# Design review: a minibinder against LolD

Target, lipoprotein-releasing system ATP-binding protein LolD 1 of Rhodopseudomonas palustris: MADVLKLDGIRKSYNVGTPVETEVLHGIDLTMQRGDFLALMGPSGSGKSTLLNIIGLLDRPTGGRLLINGEDTGQLSDSALTHLRGHAIGFVFQYHYLISAFTARENVMMPMLVDRGRPDAAMEKRADELLDRVGLSRWRNNSATNMSGGQQQRVAVARALAMDPDLVLADEPTGNLDTKSANDVFELMRQINRERGTTFLLVTHNDDLAERCDRIVRVVDGKIAG

Starting binder, 76 residues: MTEEEKHIAELKKLKKQMQEIVKSGIDDDDDFSPETLEKLIIHIEEVIENIEKLNELHAKEIIDELREIVEKVLNQ

A model of the two together, with the target as the first chain:
């Protein structure tokens, strides 16, 4: 199978061409296959955030190649990159930051609305299927503010799946939850990975959660460390 | 200018663009109804008020999503 994600010598510098030019990533090599459930760890200042922005297609590298499903993203126009990001990458963040005025269903539909612009019955059906997958069928019409933190995060997981992405990038996805809810959300993502083959890159400082992933990758001083 | 300040500036620009679209009198037949855009304007205000809770990746993702919405509505 083709790699879902491949970083080949990824470098990133800021302030290029100025006296204060600084290289933050010094040649990152990383490969993920479909169905991988990988933990990414690294201390503050390691370049982890810069790496996540590049993997998330929210910033471009200054050197090397980033491939999604074998497609070299460096060859894409900004428009094509935006399209790829909307279809290939799902995001789960520490703070779910659901749209408070939207229902759970409307929040899950949001990526589809961004892509197609107008709500329709197919989008609603997809959102309902996803909410069922995360155990929230009974809450589909609830306002985002009328849900517990754990439920809100499960809505965020469903939203991340809306466009059937190749990779879900989960950045500290349980960091704002109590222990029980954090475990439930982690196990939900793990279940989706195992049952549907969805690929996850989990960024966490929690050693216990990281040890429950298939593999741990550590970033130190702009490089992969053992 | 800090990255946080840059994000706030972009969010304020997107909010202003959405407000101008709503003011111009878009109808319910357009992509993104006036009601939906008004809810998104409130959302932008909430994001700005709570910007310190977002890391750089999250802020960029929100901004990118909102920018796509504005661009789609302006191309109607």

Binder helix 2 lies along the target loop from Tyr95 to Phe102. Helix 3 covers a hydrophobic patch of target Leu58, Phe91 and Phe93, bordered by Asp59 and Asp171, and continues to target Met110 and Val114. The binder loop before helix 2 sits beside target Leu113, Gly117 and Arg118. All structures and outcomes here are computed predictions, not measurements. Each variant changes the incumbent, the best binder so far.

1. H58D+K60Y. Binder His58 rests on target Phe93, while Lys60 touches target Leu58 and pairs with Asp59. Predicted binding is sharply reduced, and the start remains the incumbent. Asp58 still meets target Phe93 but lies near Asp171, and Tyr60 touches target Asn53 and Leu58 without a salt bridge. Repulsion between the aspartates is a likely cost, perhaps compounded by the lost charge pair.

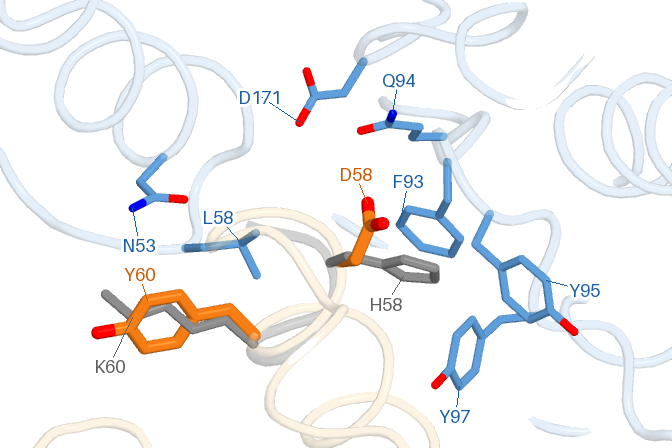
H58D+K60Y, with old side chains in gray, new ones in orange, and target residues including Leu58, Phe93 and Asp171 in blue. Dashes in these pictures mark polar contacts in a single prediction; the text goes by what most predictions agree on, which may be fewer bonds.

2. D31Y+L40Y+H43V. Binder Asp31 touches target Gly117, Leu40 sits against target Phe102 and Met110, and His43 against target Tyr97 and Ile99. The variant comes out far behind in the prediction. Tyr31 makes a backbone hydrogen bond with target Arg118, and Val43 reaches target Phe102 and Met110. Tyr40 leaves target Phe102 for Val114 and the Met110 backbone. Helix 2 loses several other contacts, suggesting that the resized side chains seat it less well.

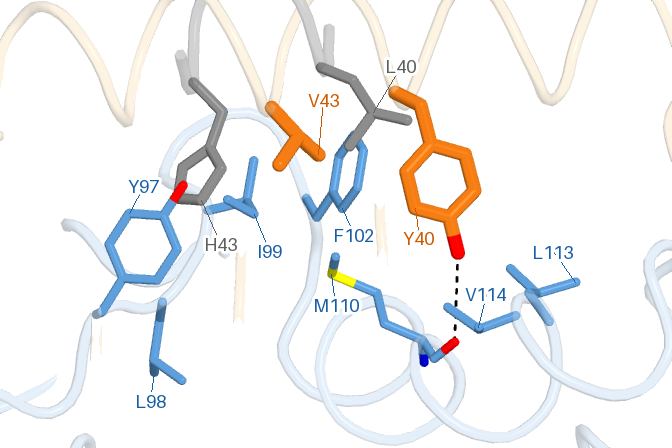
L40Y+H43V beside target Tyr97, Ile99, Phe102 and Met110.

3. D31A+K72R. Both old residues touch target Gly117; binder Lys72 also meets target Arg116 and hydrogen-bonds to the Asp115 backbone. The modelled interaction gets stronger, making this the incumbent. Ala31 adds contact with target Leu113, and binder Asp30 pairs with target Arg118, while Arg72 keeps only the Gly117 contact. A small nonpolar residue may help the loop settle, though neither change is tested alone.

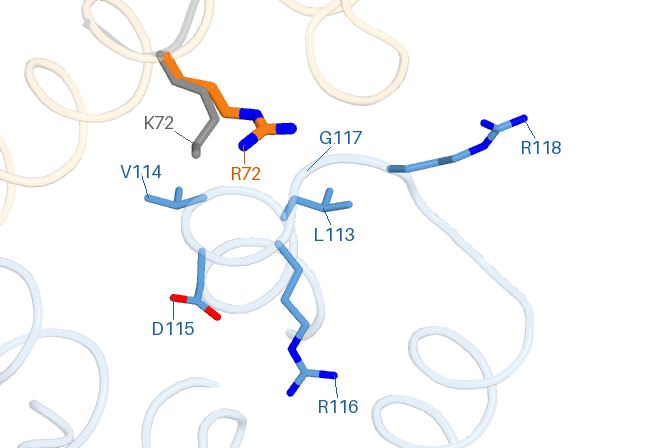
K72R beside the target stretch from Leu113 to Arg118.

4. A31D+E46Y+H58V. Binder Ala31 touches target Leu113 and Gly117, Glu46 hydrogen-bonds with target Tyr97 and Ser100, and His58 lies against target Phe93 and Tyr97. By the model, this variant is much less likely to bind. Tyr46 loses both hydrogen bonds and only grazes target Tyr95, while Asp31 gives up target Leu113. Val58 keeps the histidine's partners, so the other two changes are the likelier causes.

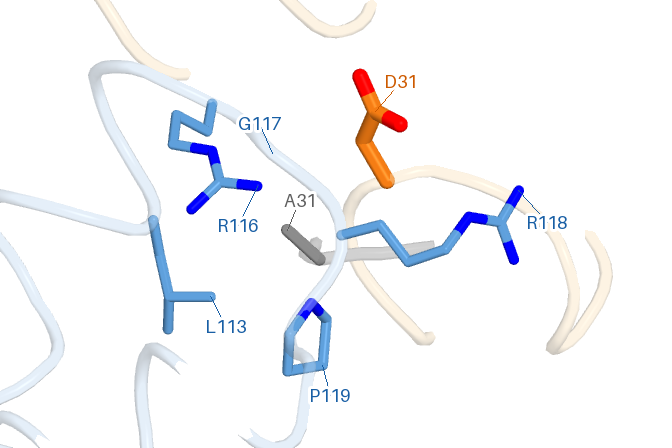
A31D near target Leu113, Gly117 and Arg118.

5. S24K+H43F+H58N. Binder Ser24 has no lasting target contact; His43 meets target Tyr97 and Ile99, and His58 target Phe93 and Tyr97. Predicted binding is essentially unchanged, so the incumbent stays. Lys24 remains off the interface, Phe43 keeps the same partners, and Asn58 touches target Phe93 while hydrogen-bonding to the Tyr95 backbone. Neither histidine appears indispensable.

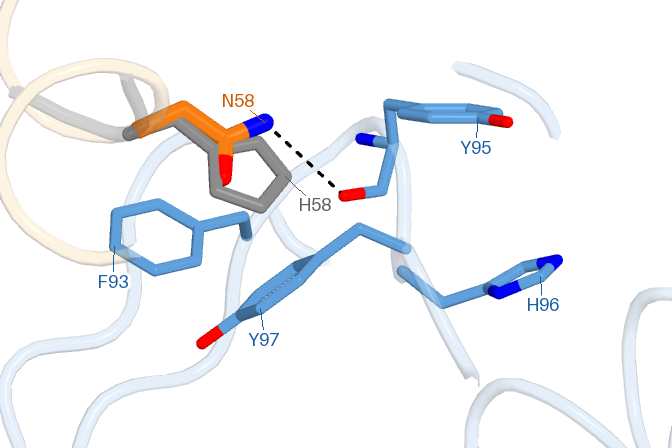
H58N with target Phe93, Tyr95, His96 and Tyr97.

6. E61M+I69Y. Binder Glu61 lies across target Phe91 and Phe93, and Ile69 against target Met110 and Val114. The modelled interaction gets weaker. Met61 keeps both rings and adds target Tyr97, but Tyr69 loses target Met110 and scarcely reaches Val114. That nonpolar surface probably suits a compact aliphatic side chain better than a long, polar-tipped ring.

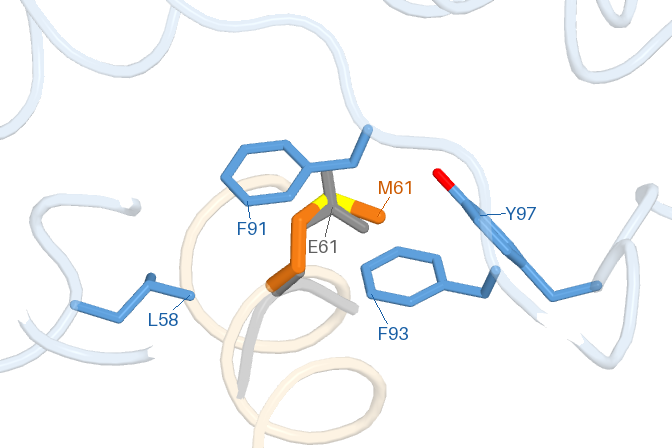
E61M among target Leu58, Phe91, Phe93 and Tyr97.

7. F32W+H43Y. Binder Phe32 contacts target Met110, Leu113 and Val114, and His43 contacts target Tyr97 and Ile99. The prediction puts this about level with the incumbent, which is retained. Both larger rings keep their partners, and Tyr43 adds a hydrogen bond to the target Tyr97 backbone. There seems to be room for bulk, with no net reward.

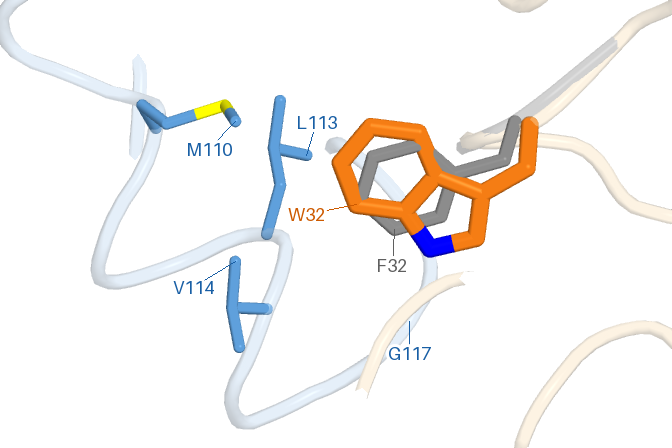
F32W beside target Met110, Leu113 and Val114.

8. A31M+R72T. Binder Ala31 touches target Leu113 and shares target Gly117 with binder Arg72. Predicted binding is reduced. Met31 trades target Leu113 for Arg118, and the shorter Thr72 only brushes target Val114 and Gly117. Binder Phe32 and Leu40 both lose target Met110, so a displaced loop, lost reach at position 72, or both may be responsible.

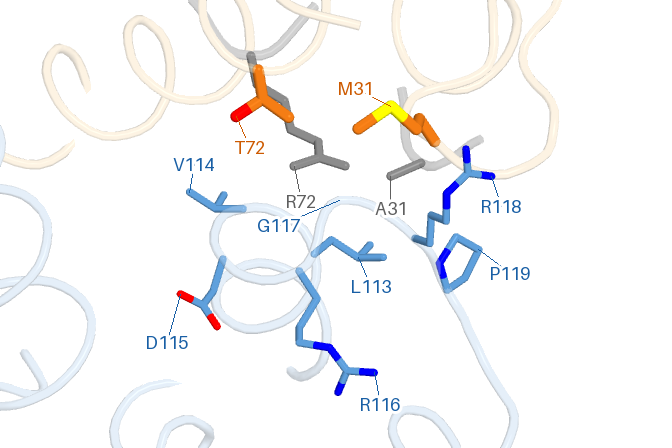
A31M+R72T around target Leu113, Val114, Gly117 and Arg118.

9. D28Y+E68Q. Binder Asp28 makes no persistent contact, and Glu68 rests on target Thr82 and Val114. This pair comes out ahead in the prediction and is carried forward. Tyr28 also lacks a steady partner, and Gln68 touches the same two residues. Two negative charges are gone, but the contacts do not explain the gain.

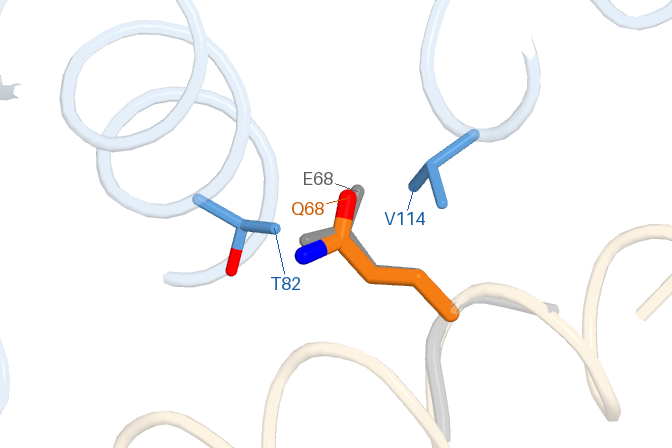
E68Q with target Thr82 and Val114.

10. D29E+K60R+E61V. Binder Asp29 has no regular partner, Lys60 meets target Leu58 and Asp59, and Glu61 covers target Phe91 and Phe93. The modelled interaction holds about steady, and the changes are not kept. Glu29 pairs with target Arg118, Arg60 keeps the salt bridge and adds a hydrogen bond to the target Leu58 backbone, and Val61 adds contact with that leucine. The extra contacts may matter little, or gains and costs may cancel.

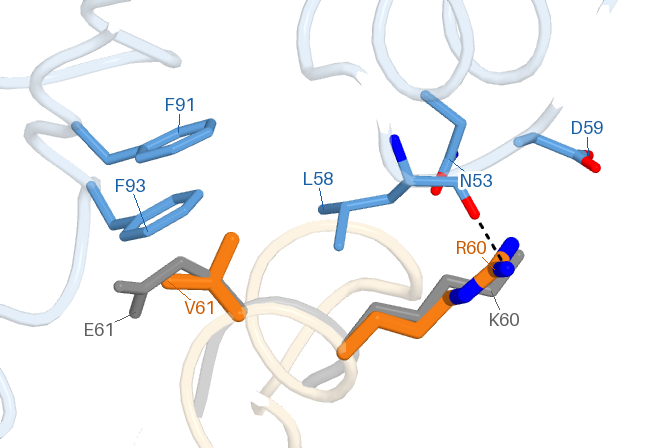
K60R+E61V beside target Leu58, Asp59, Phe91 and Phe93.

11. A31V+N50I. Binder Ala31 sits against target Leu113 and Gly117, while Asn50 both touches and hydrogen-bonds with target Tyr97. The model rates this variant less likely to bind. Val31 adds target Arg118 and Pro119, whereas Ile50 stays on target Tyr97 without the hydrogen bond. That loss could explain the result, as could extra bulk at position 31, echoing variant 8.

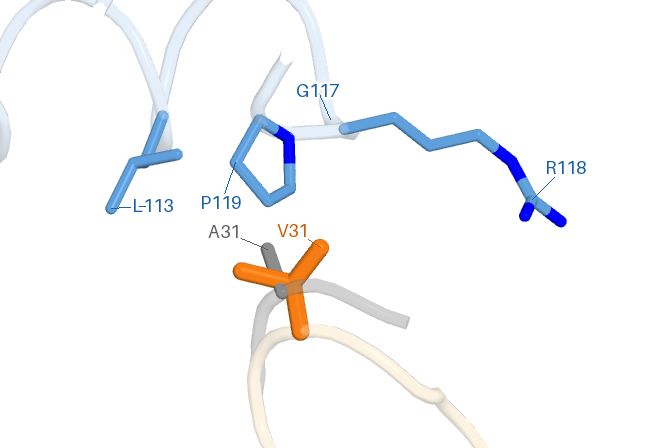
A31V with target Leu113, Gly117, Arg118 and Pro119.

12. H43F+L54N+L57W. Binder His43 touches target Tyr97 and Ile99, Leu54 touches target Tyr97, and Leu57 nestles among target Leu52, Asn53, Leu58 and Phe93. Predicted binding falls steeply. Trp57 leaves target Leu58 and Phe93, reaching Ser49 and hydrogen-bonding to Asp171, which binder Asn55 releases. Asn54 has no stable contact. Since Phe43 is tolerated in variant 5, losing the leucines' hydrophobic fit is the likelier cause.

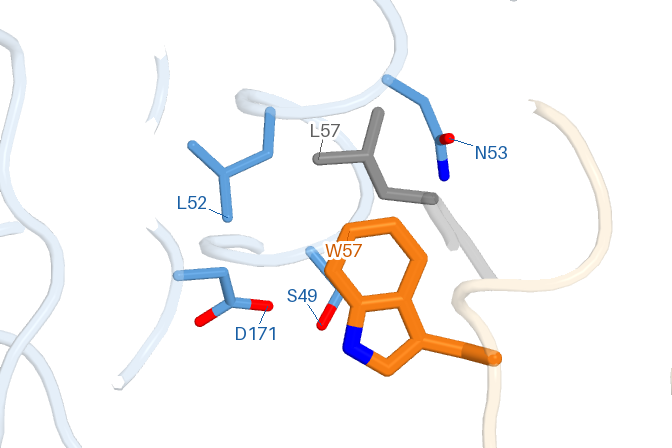
L57W, with the old binder overlaid on the new pose, near target Ser49, Leu52, Asn53 and Asp171.

13. N55P+H58Q. Binder Asn55 hydrogen-bonds to target Asp171, and His58 lies on target Phe93 and Tyr97. By the model, binding is about as likely as before, and the incumbent stands. Pro55 loses the hydrogen bond, while Gln58 keeps target Phe93 and bonds to the Tyr95 backbone. As in variant 5, a neutral amide seems an adequate substitute at position 58.

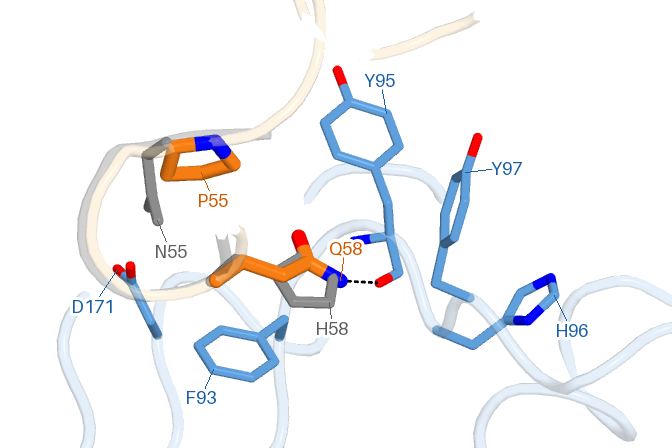
N55P+H58Q near target Phe93, Tyr95 and Asp171.

14. D29E+F32V+K60R. Binder Asp29 lacks a steady contact, Phe32 lies against target Met110, Leu113 and Val114, and Lys60 meets target Leu58 and Asp59. Predicted binding is improved, giving a new incumbent. Arg60 again bonds to the target Leu58 backbone and pairs with Asp59. Glu29 and Val32 only skim the target, but binder Asp27, Tyr28 and Ala31 now engage target Arg118. Variant 10 shares two of these changes without gaining, which suggests that a loop rearranged around Val32, the retention of Glu61, or both matter.

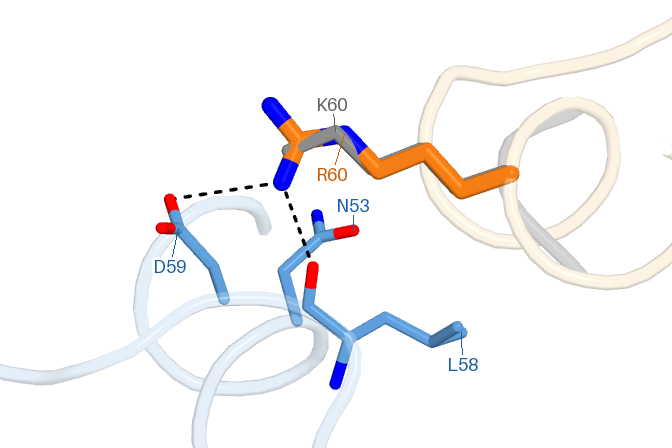
K60R with target Asn53, Leu58 and Asp59.

15. D30Q+V32T+R60Q. Binder Asp30 and Val32 lightly touch the target around Gly117, while Arg60 bonds with target Leu58 and Asp59. The prediction shows no clear difference, so the incumbent remains. Gln30 stays peripheral, Thr32 hydrogen-bonds to the target Gly117 backbone, and Gln60 merely rests on target Leu58. Either the salt bridge is dispensable or the new bonds compensate.

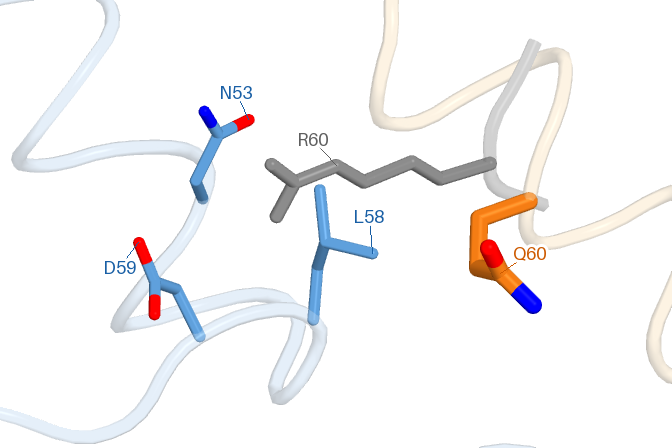
R60Q with target Asn53, Leu58 and Asp59.

The best design is variant 14, carrying D28Y+D29E+D31A+F32V+K60R+E68Q+K72R. It comes out far ahead of the start in the prediction, with a confidently modelled interface.

Final sequence: MTEEEKHIAELKKLKKQMQEIVKSGIDYEDAVSPETLEKLIIHIEEVIENIEKLNELHAREIIDELRQIVERVLNQ

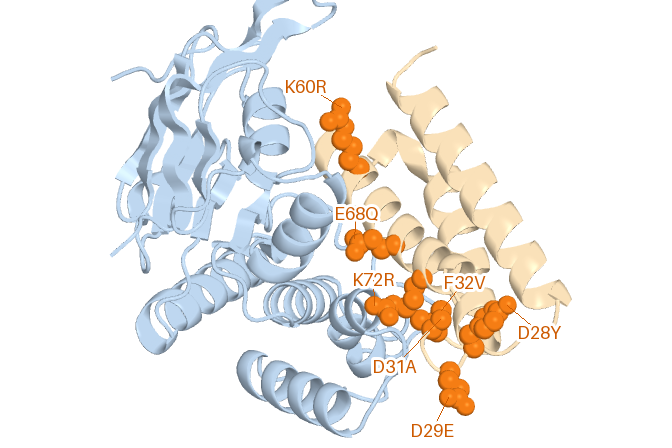
The final complex, with the target pale blue, the binder pale orange and side chains that differ from the start as orange spheres.

The predictions favor a binder that preserves its hydrophobic fit: Leu57 at target Leu58 and Phe93, Leu40 on target Phe102, and Ile69 on target Met110 and Val114. Around target Tyr97, they favor hydrogen bonding from binder Glu46 and Asn50, with histidine or another aromatic at position 43. Binder position 58 accepts histidine or a neutral amide. Arginine at 60 complements target Asp59, although glutamine is tolerated. The best-ranked binder loop has alanine at 31 and offers target Arg118 an acidic side chain and backbone hydrogen bonds.

Because every variant combines changes, these preferences are inferences. On that basis, avoid an acid at binder position 58, tryptophan at 57, tyrosine at 40, 46 or 69, and larger residues at 31.